# Tuning a minibinder against a Mesorhizobium head-tail adaptor protein

The target is a head-tail adaptor protein from Mesorhizobium, or possibly one domain of it: MIAAGRMDRRINIQRVTESRDPTYGAVTETWSDWKTGVHAGLTQSTGREYLNTDQPVSERRKVFLVRYIDGLRVRDRIVFDSASYDIRDIREIGRRRFQEVHCEATT

The starting design is a 76-residue minibinder: EIVLGLDGMYFRIFIDENNNFIINGERFKFESFEDFAKKIREYLKDMASKKVIDEAIEEIREDYDSGEYEGYFPNQ

Predicted structure:
């Protein structure tokens, strides 16, 4: 059996719009879907996120492999399996072939 | 590292400093980009149609030809 990854997950990518409350000056953030039903492979990070101890940071982090998406921003967020993830880094692989979206749960 | 997309699958291919590519934990020696392509094609031959495999390899070749993988392959 080949231990190849599958791009069998579906994610949504949300983008924030900010508005300022003219009465109180508070900033209101509104998140909306930017792209939906994006095919992704859930893959393992190879970074140096660990502290070389029993730190459980990796349990809250996910890496999604997607085909290249022009205009994807670090400020965007991922919705996967009904949970939100903040994007921490976007790594391009090849010449606009794939992207690794490194993210972390917002909770 | 090089990612090869094959229909709904992907393969991560790592290149070490000794001209081996590593795929699914298996290590294969290569002597050139063309040798790499040949061995990758043989590795994938039963997983997809020839057309699909050729298209996936062509994506990597285009990136190779453009210098994206400078230093990955001997005599590039």
């Amino acid at each position: 059996m080949i231990a190849a990854g599958r791009m069998d997950r579906r994610i949504n990518i949300q983008r924030v719009t900010e508005s300022r409350d003219p009465t109180y000056g508070a900033v209101t953030e509104t998140w909306s879907d930017w792209k939906t039903g994006v095919h992704a492979g859930l893959t393992q990070s190879t970074g140096r996120e660990y502290l070389n101890t029993d730190q459980p940071v990796s349990e809250r982090r996910k890496v999604f492999l997607v085909r290249y998406i022009d205009g994807l921003r670090v400020r965007d967020r991922i919705v996967f399996d009904s949970a939100s993830y903040d994007i921490r880094d976007i790594r391009e692989i090849g010449r606009r072939r794939f992207q690794e979206v490194h993210c972390e749960a917002t909770t | 590292e090089i990612v090869l997309g094959l229909d709904g699958m992907y393969f991560r291919i790592f290149i070490d400093e000794n001209n081996n590519f590593i795929i699914n934990g298996e290590r294969f020696k290569f002597e050139s980009f063309e040798d790499f392509a040949k061995k990758i094609r043989e590795y994938l031959k039963d997983m997809a149609s020839k057309k699909v495999i050729d298209e996936a390899i062509e994506e990597i070749r285009e990136d190779y030809d453009s210098g994206e993988y400078e230093g990955y392959f001997p005599n590039q």

The site combines an exposed strand edge near the target's N-terminus, a hydrophobic patch formed by target L65, I93 and F98, and a basic region around target R67, R95 and R97. The binder's second strand pairs with the edge, its first strand meets the patch, and its second helix presents acidic side chains to the arginines.

Every structure and outcome here comes from computation, not from an assay. Each mutant is compared with the parent sequence, the best design up to that point, and all mutations are in the binder.

## 1. E1D and E59N

With E1D and E59N in place, the binder is predicted to bind worse. Binder E1 only grazes target I93, whereas E59 forms a salt bridge with target R67. Neutral asparagine cannot replace that charge, which may explain the loss, but the mutant has no reliable pose and the two mutations are not separated.

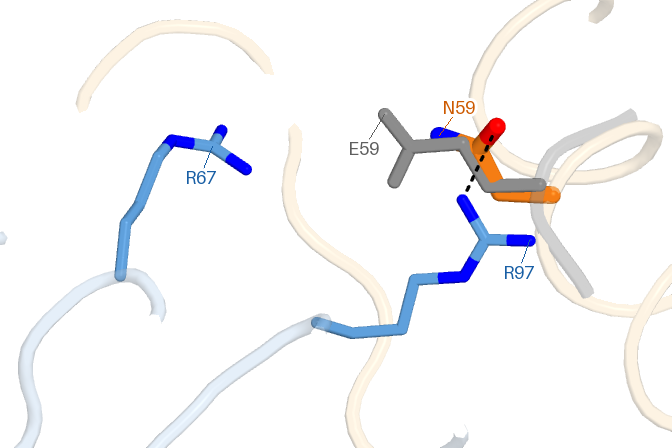
E59N is shown with the old side chain in gray, the new one in orange, and target R67 and R97 in blue. These views use one predicted model apiece and draw its polar contacts as dashes; the text follows the consensus of the predictions, so the two can differ.

## 2. N24I and K39Q

Carrying N24I and K39Q, the design is predicted to be a far stronger binder than its parent. In a binder loop, N24 brushes target I2, A3 and A4, while I24 settles against target A4, a suitably nonpolar partner. Binder R12 also gains contact with target M1 and a hydrogen bond to the backbone of target I2. Position 39, in the first helix, makes no lasting target contact either way. Isoleucine is the likelier contributor, although it is not tested alone. Both mutations enter the parent sequence.

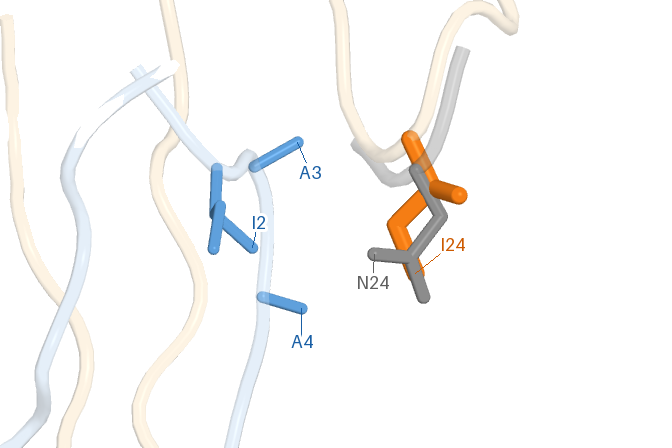
N24I is shown with target I2, A3 and A4.

## 3. M9F and E68K

If M9F and E68K are introduced, the target is expected to find the binder a far looser partner. In the parent, M9 lies against target R6 and E68 against target G94. The mutant cannot be placed with confidence. A rigid ring may fit poorly at position 9, or lysine may be repelled by nearby target R95.

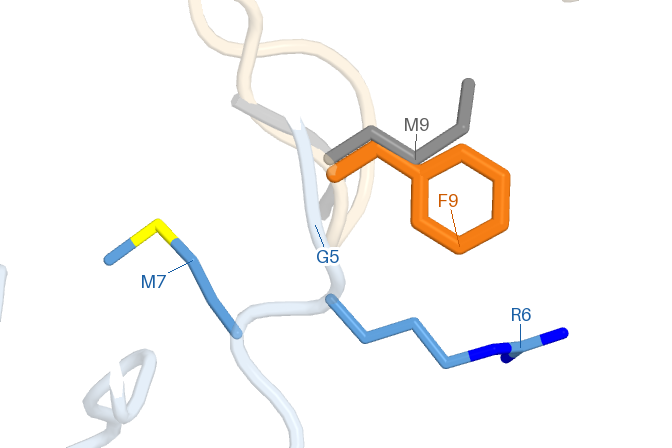
M9F is shown with target G5, R6 and M7.

## 4. E59W

The E59W mutant binds far worse in the prediction. Tryptophan touches target R67 and R97 and keeps the backbone hydrogen bond to the latter, but the salt bridge to target R67 disappears. Bulk apparently cannot substitute for charge at this helix position.

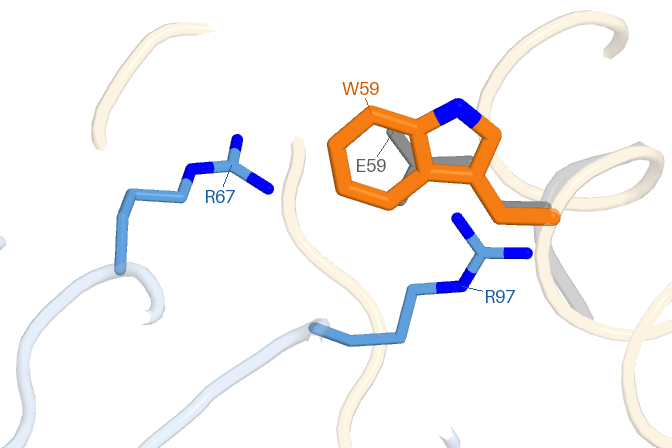
E59W is shown with target R67 and R97.

## 5. V3I

With V3I in place, predicted binding improves. On the binder's first strand, valine contacts target I93 and F98. Isoleucine keeps both and also reaches target L65, so its extra carbon probably fills the hydrophobic patch more completely. V3I joins the parent sequence.

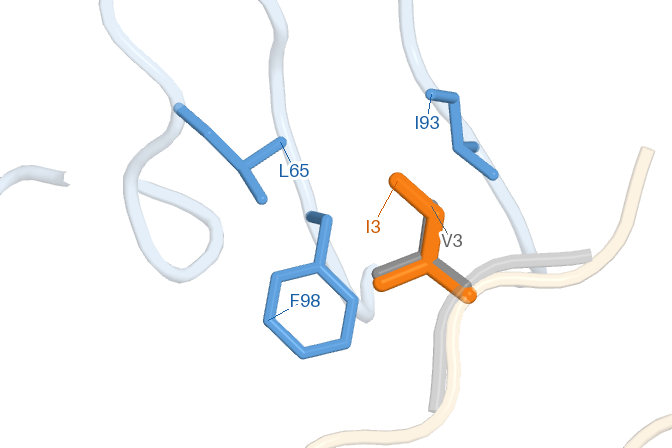
V3I is shown with target L65, I93 and F98.

## 6. M9N and S66A

Carrying M9N and S66A, the design is expected to be a far weaker binder. Binder M9 rests on target R6, but the shorter, polar asparagine only skims target G5 and R6. In the second helix, A66 still touches target R95 but loses serine's hydrogen bond to it. Either loss could contribute.

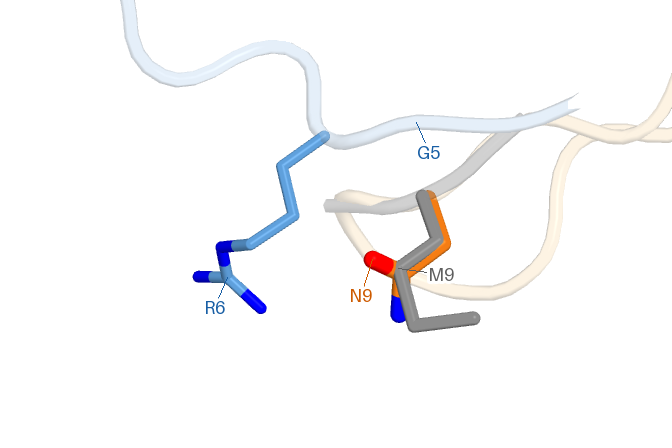
M9N is shown with target G5 and R6.

## 7. G5L and S66A

Introducing G5L and S66A gives the target a looser predicted partner. On the binder's first strand, G5 hardly reaches target R67 and F98, whereas leucine lies against both. Other contacts appear, including a salt bridge from binder E1 to target R91, while A66 again lacks the hydrogen bond to target R95. Added contacts evidently need not improve a design.

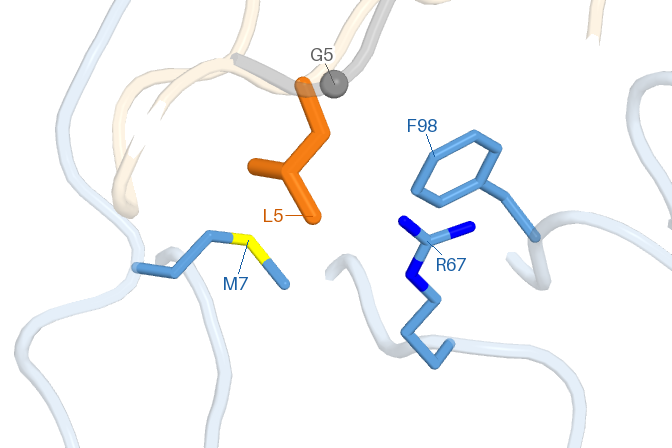
G5L is shown with target M7, R67 and F98.

## 8. G5L and M9N

The mutant with G5L and M9N is computed to bind worse. Binder L5 contacts target F98, and N9 touches target A3 and R6, hydrogen bonding to the arginine. Its neighbors rearrange: binder Y10 gains a backbone hydrogen bond with target A4 but loses its bond to target T43, F11 shifts from target A4 to A3, and R12 leaves target M1. This disturbance of the second strand may outweigh the gains.

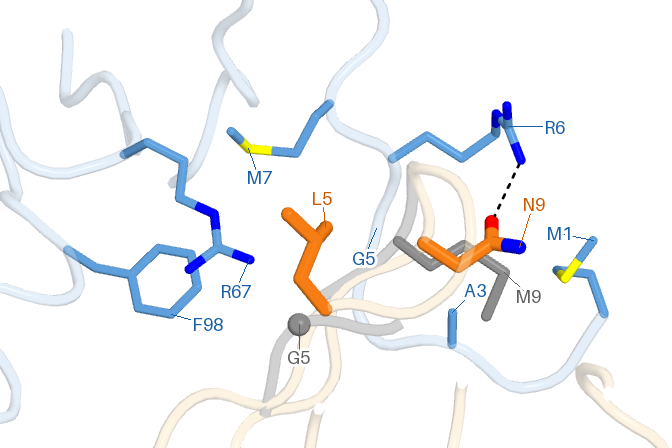
M9N and G5L are shown with target M1, A3, G5, R6, M7, R67 and F98.

## 9. G5L and F11Y

With G5L and F11Y in place, predicted binding stays about the same. Binder L5 meets target F98, and Y11 rests on target A4 just as phenylalanine does. Binder M9 and Y10 gain contacts with target G5 and M7, respectively, without evident benefit. The parent sequence is kept.

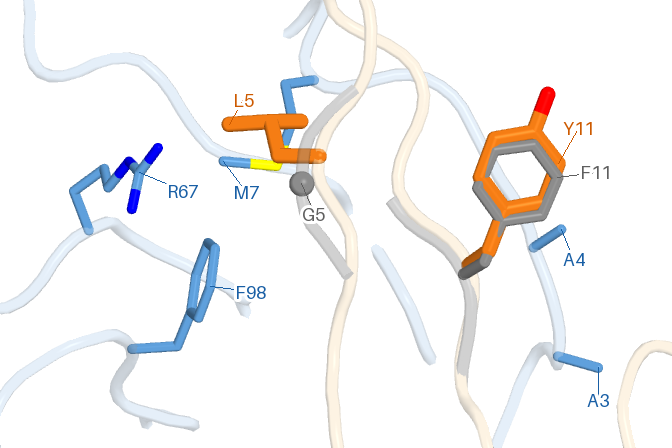
G5L and F11Y are shown with target A3, A4, M7, R67 and F98.

## 10. G5L

Carrying G5L alone, the design is predicted to be a weaker binder. Leucine contacts target F98, binder E1 pairs with target R91, and binder Y10 reaches target M7. These gains do not explain the decline, but the result shows that the loss in mutant 7 need not come from S66A.

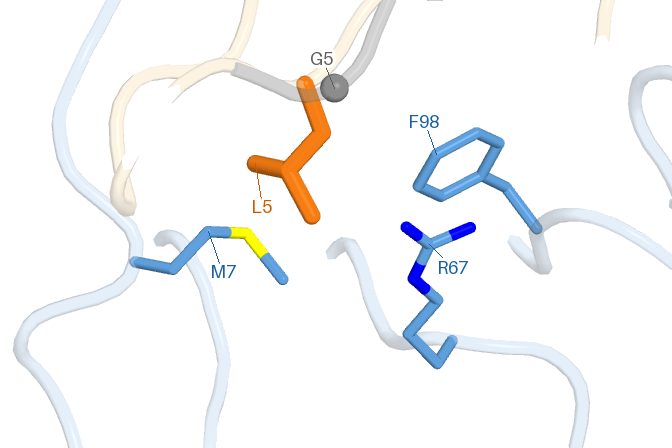
G5L is shown with target M7, R67 and F98.

## 11. R12P and D63E

If R12P and D63E are introduced, the expected result is a far looser partner. Binder R12 pairs with the backbone of target A3, hydrogen bonds to target I2 and T43, and forms a salt bridge with target E100. Binder D63 engages the backbone of target R95 and the charge of target R97. No dependable pose emerges for the mutant. Proline removes both a charge and a backbone hydrogen bond donor, while the longer glutamate may misplace its carboxylate, so either could be responsible.

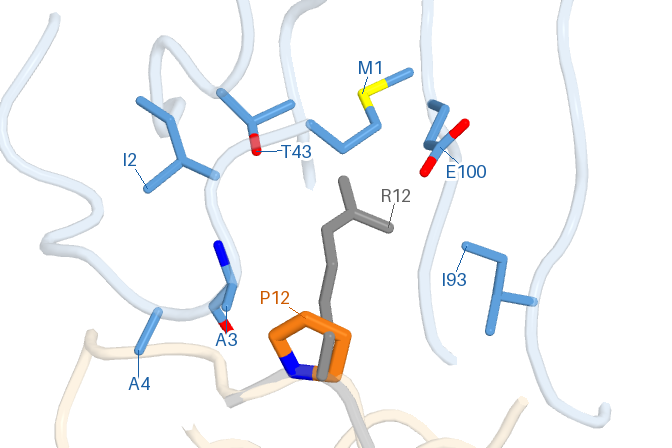
R12P, laid onto the parent's pose, is shown with target M1, I2, A3, A4, T43, I93 and E100.

## 12. M9N

The M9N mutant binds far worse in the prediction. As in mutant 6, methionine's packing against target R6 gives way to glancing contact with target G5 and R6. M9N is therefore sufficient for a large loss, probably because asparagine cannot cover the arginine's aliphatic stem as methionine does. Its hydrogen bond in mutant 8 may have softened the penalty there.

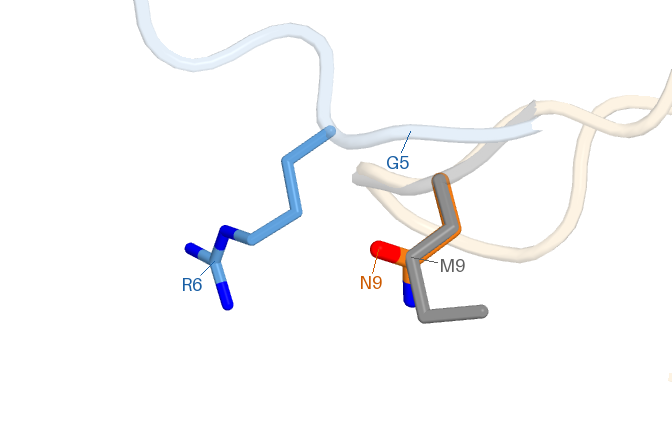
M9N is shown with target G5 and R6.

## 13. E59R and E68S

With E59R and E68S in place, predicted binding is far worse. In the parent, E59 pairs with target R67, and E68 lies against target G94 and R95. The mutant's placement is uncertain, but reversing one negative charge and removing another plausibly makes a poor match for this basic surface.

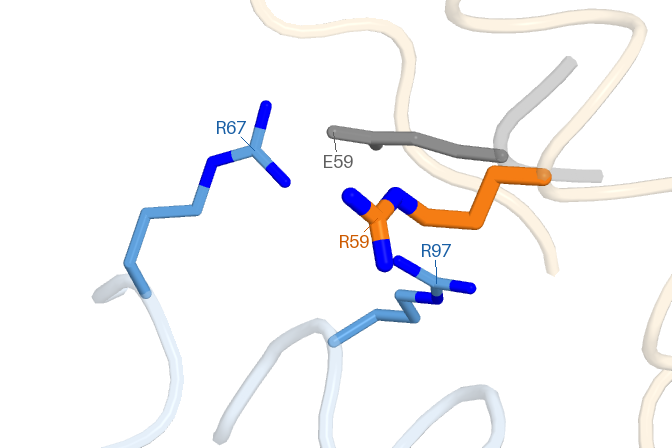
E59R, laid onto the parent's pose, is shown with target R67 and R97.

## 14. G5V and F11M

Carrying G5V and F11M, the design is computed to be a far weaker binder. Binder V5 gains packing against target F98, but M11 only brushes target A3 and A4, where phenylalanine sits firmly on the latter. Losing the ring may loosen the second strand's fit, although valine could share the blame.

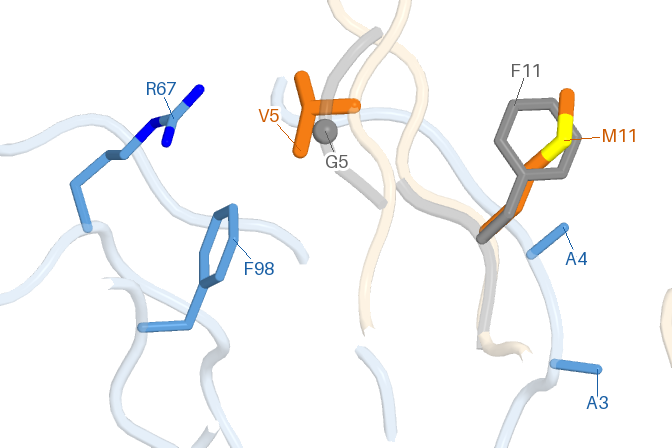
G5V and F11M are shown with target A3, A4, R67 and F98.

## 15. F11Y

Introducing F11Y alone gives the target a looser predicted partner. Tyrosine preserves the contact with target A4, and binder M9 gains one with target G5, so the contacts offer no clear cause. G5L and F11Y are each unfavorable yet roughly neutral together, which shows that their computed effects do not simply add.

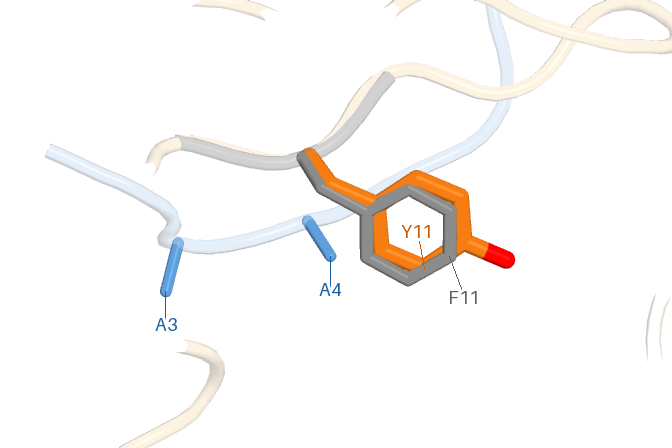
F11Y is shown with target A3 and A4.

## 16. E1Q and E70K

The mutant with E1Q and E70K is predicted to bind better. Binder E1 sits near the like charge of target E100, whereas neutral Q1 rests against target I93. Binder loop position 70 has no persistent target contact before or after. Relief of repulsion is a reasonable explanation, though a longer-range effect of E70K cannot be excluded. Both mutations enter the parent sequence.

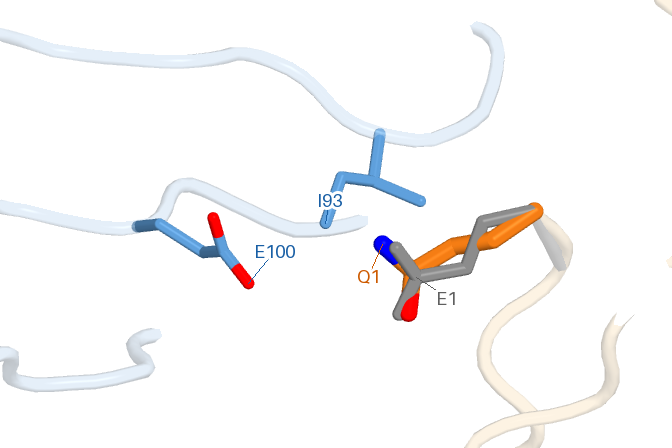
E1Q is shown with target I93 and E100.

## 17. I3F and G8M

With I3F and G8M in place, predicted binding is far worse. Binder I3 fits against target L65, I93 and F98, and G8, in a loop, shares a backbone hydrogen bond with target M7. The mutant yields no trustworthy pose. Phenylalanine may overfill the patch, or methionine may disfavor a loop shape that glycine permits.

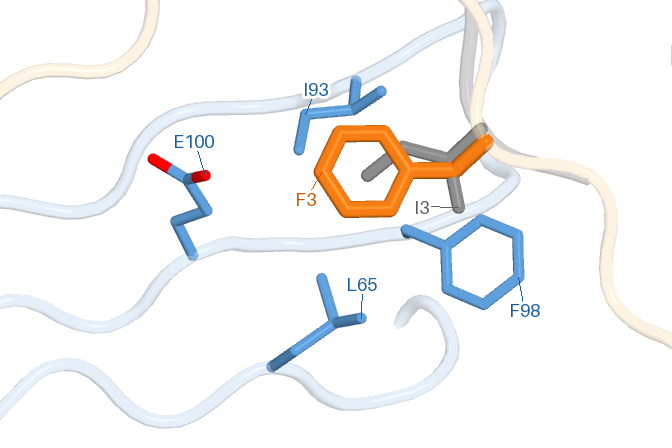
I3F is shown with target L65, I93, F98 and E100.

## The final design and what the target wants

The best design carries E1Q, V3I, N24I, K39Q and E70K. It has a confidently modelled interface and is predicted to bind far better than the start.

Its sequence is: QIILGLDGMYFRIFIDENNNFIIIGERFKFESFEDFAKQIREYLKDMASKKVIDEAIEEIREDYDSGEYKGYFPNQ

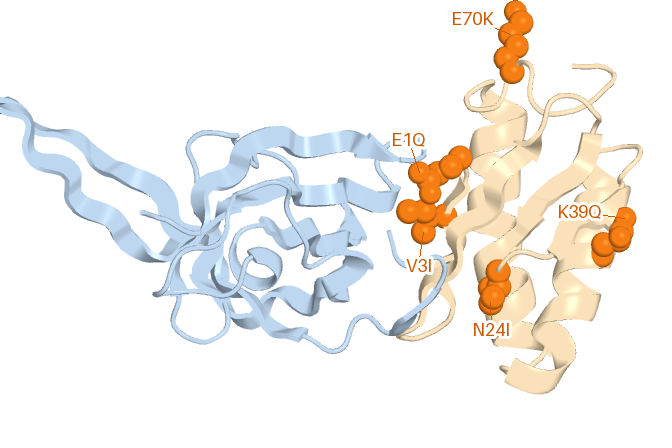
The final complex is shown with the target in pale blue, the binder in pale orange, and side chains that differ from the start as orange spheres.

Along the target's N-terminal strand, the predictions favor backbone pairing through binder G8, Y10 and R12, with the arginine also reaching target E100. They favor a long, flexible nonpolar side chain at position 9 against target R6, and phenylalanine at 11 against target A4. At the hydrophobic patch, isoleucine suits position 3 better than valine. Isoleucine at 24 and neutral glutamine at 1 also appear useful, although each is introduced alongside another mutation.

Facing the target's arginines, the favored binder stays acidic. The evidence is clearest for E59 against target R67, while binder E62 and D63 pair with target R97, and binder E68 and polar S66 engage target R95.

The predictions argue against losing the charge at binder position 59, or introducing asparagine at 9, leucine at 5 or tyrosine at 11 on their own. Proline at 12, phenylalanine at 3 or 9, and a large side chain at 8 are also suspect, though that evidence comes only from double mutants.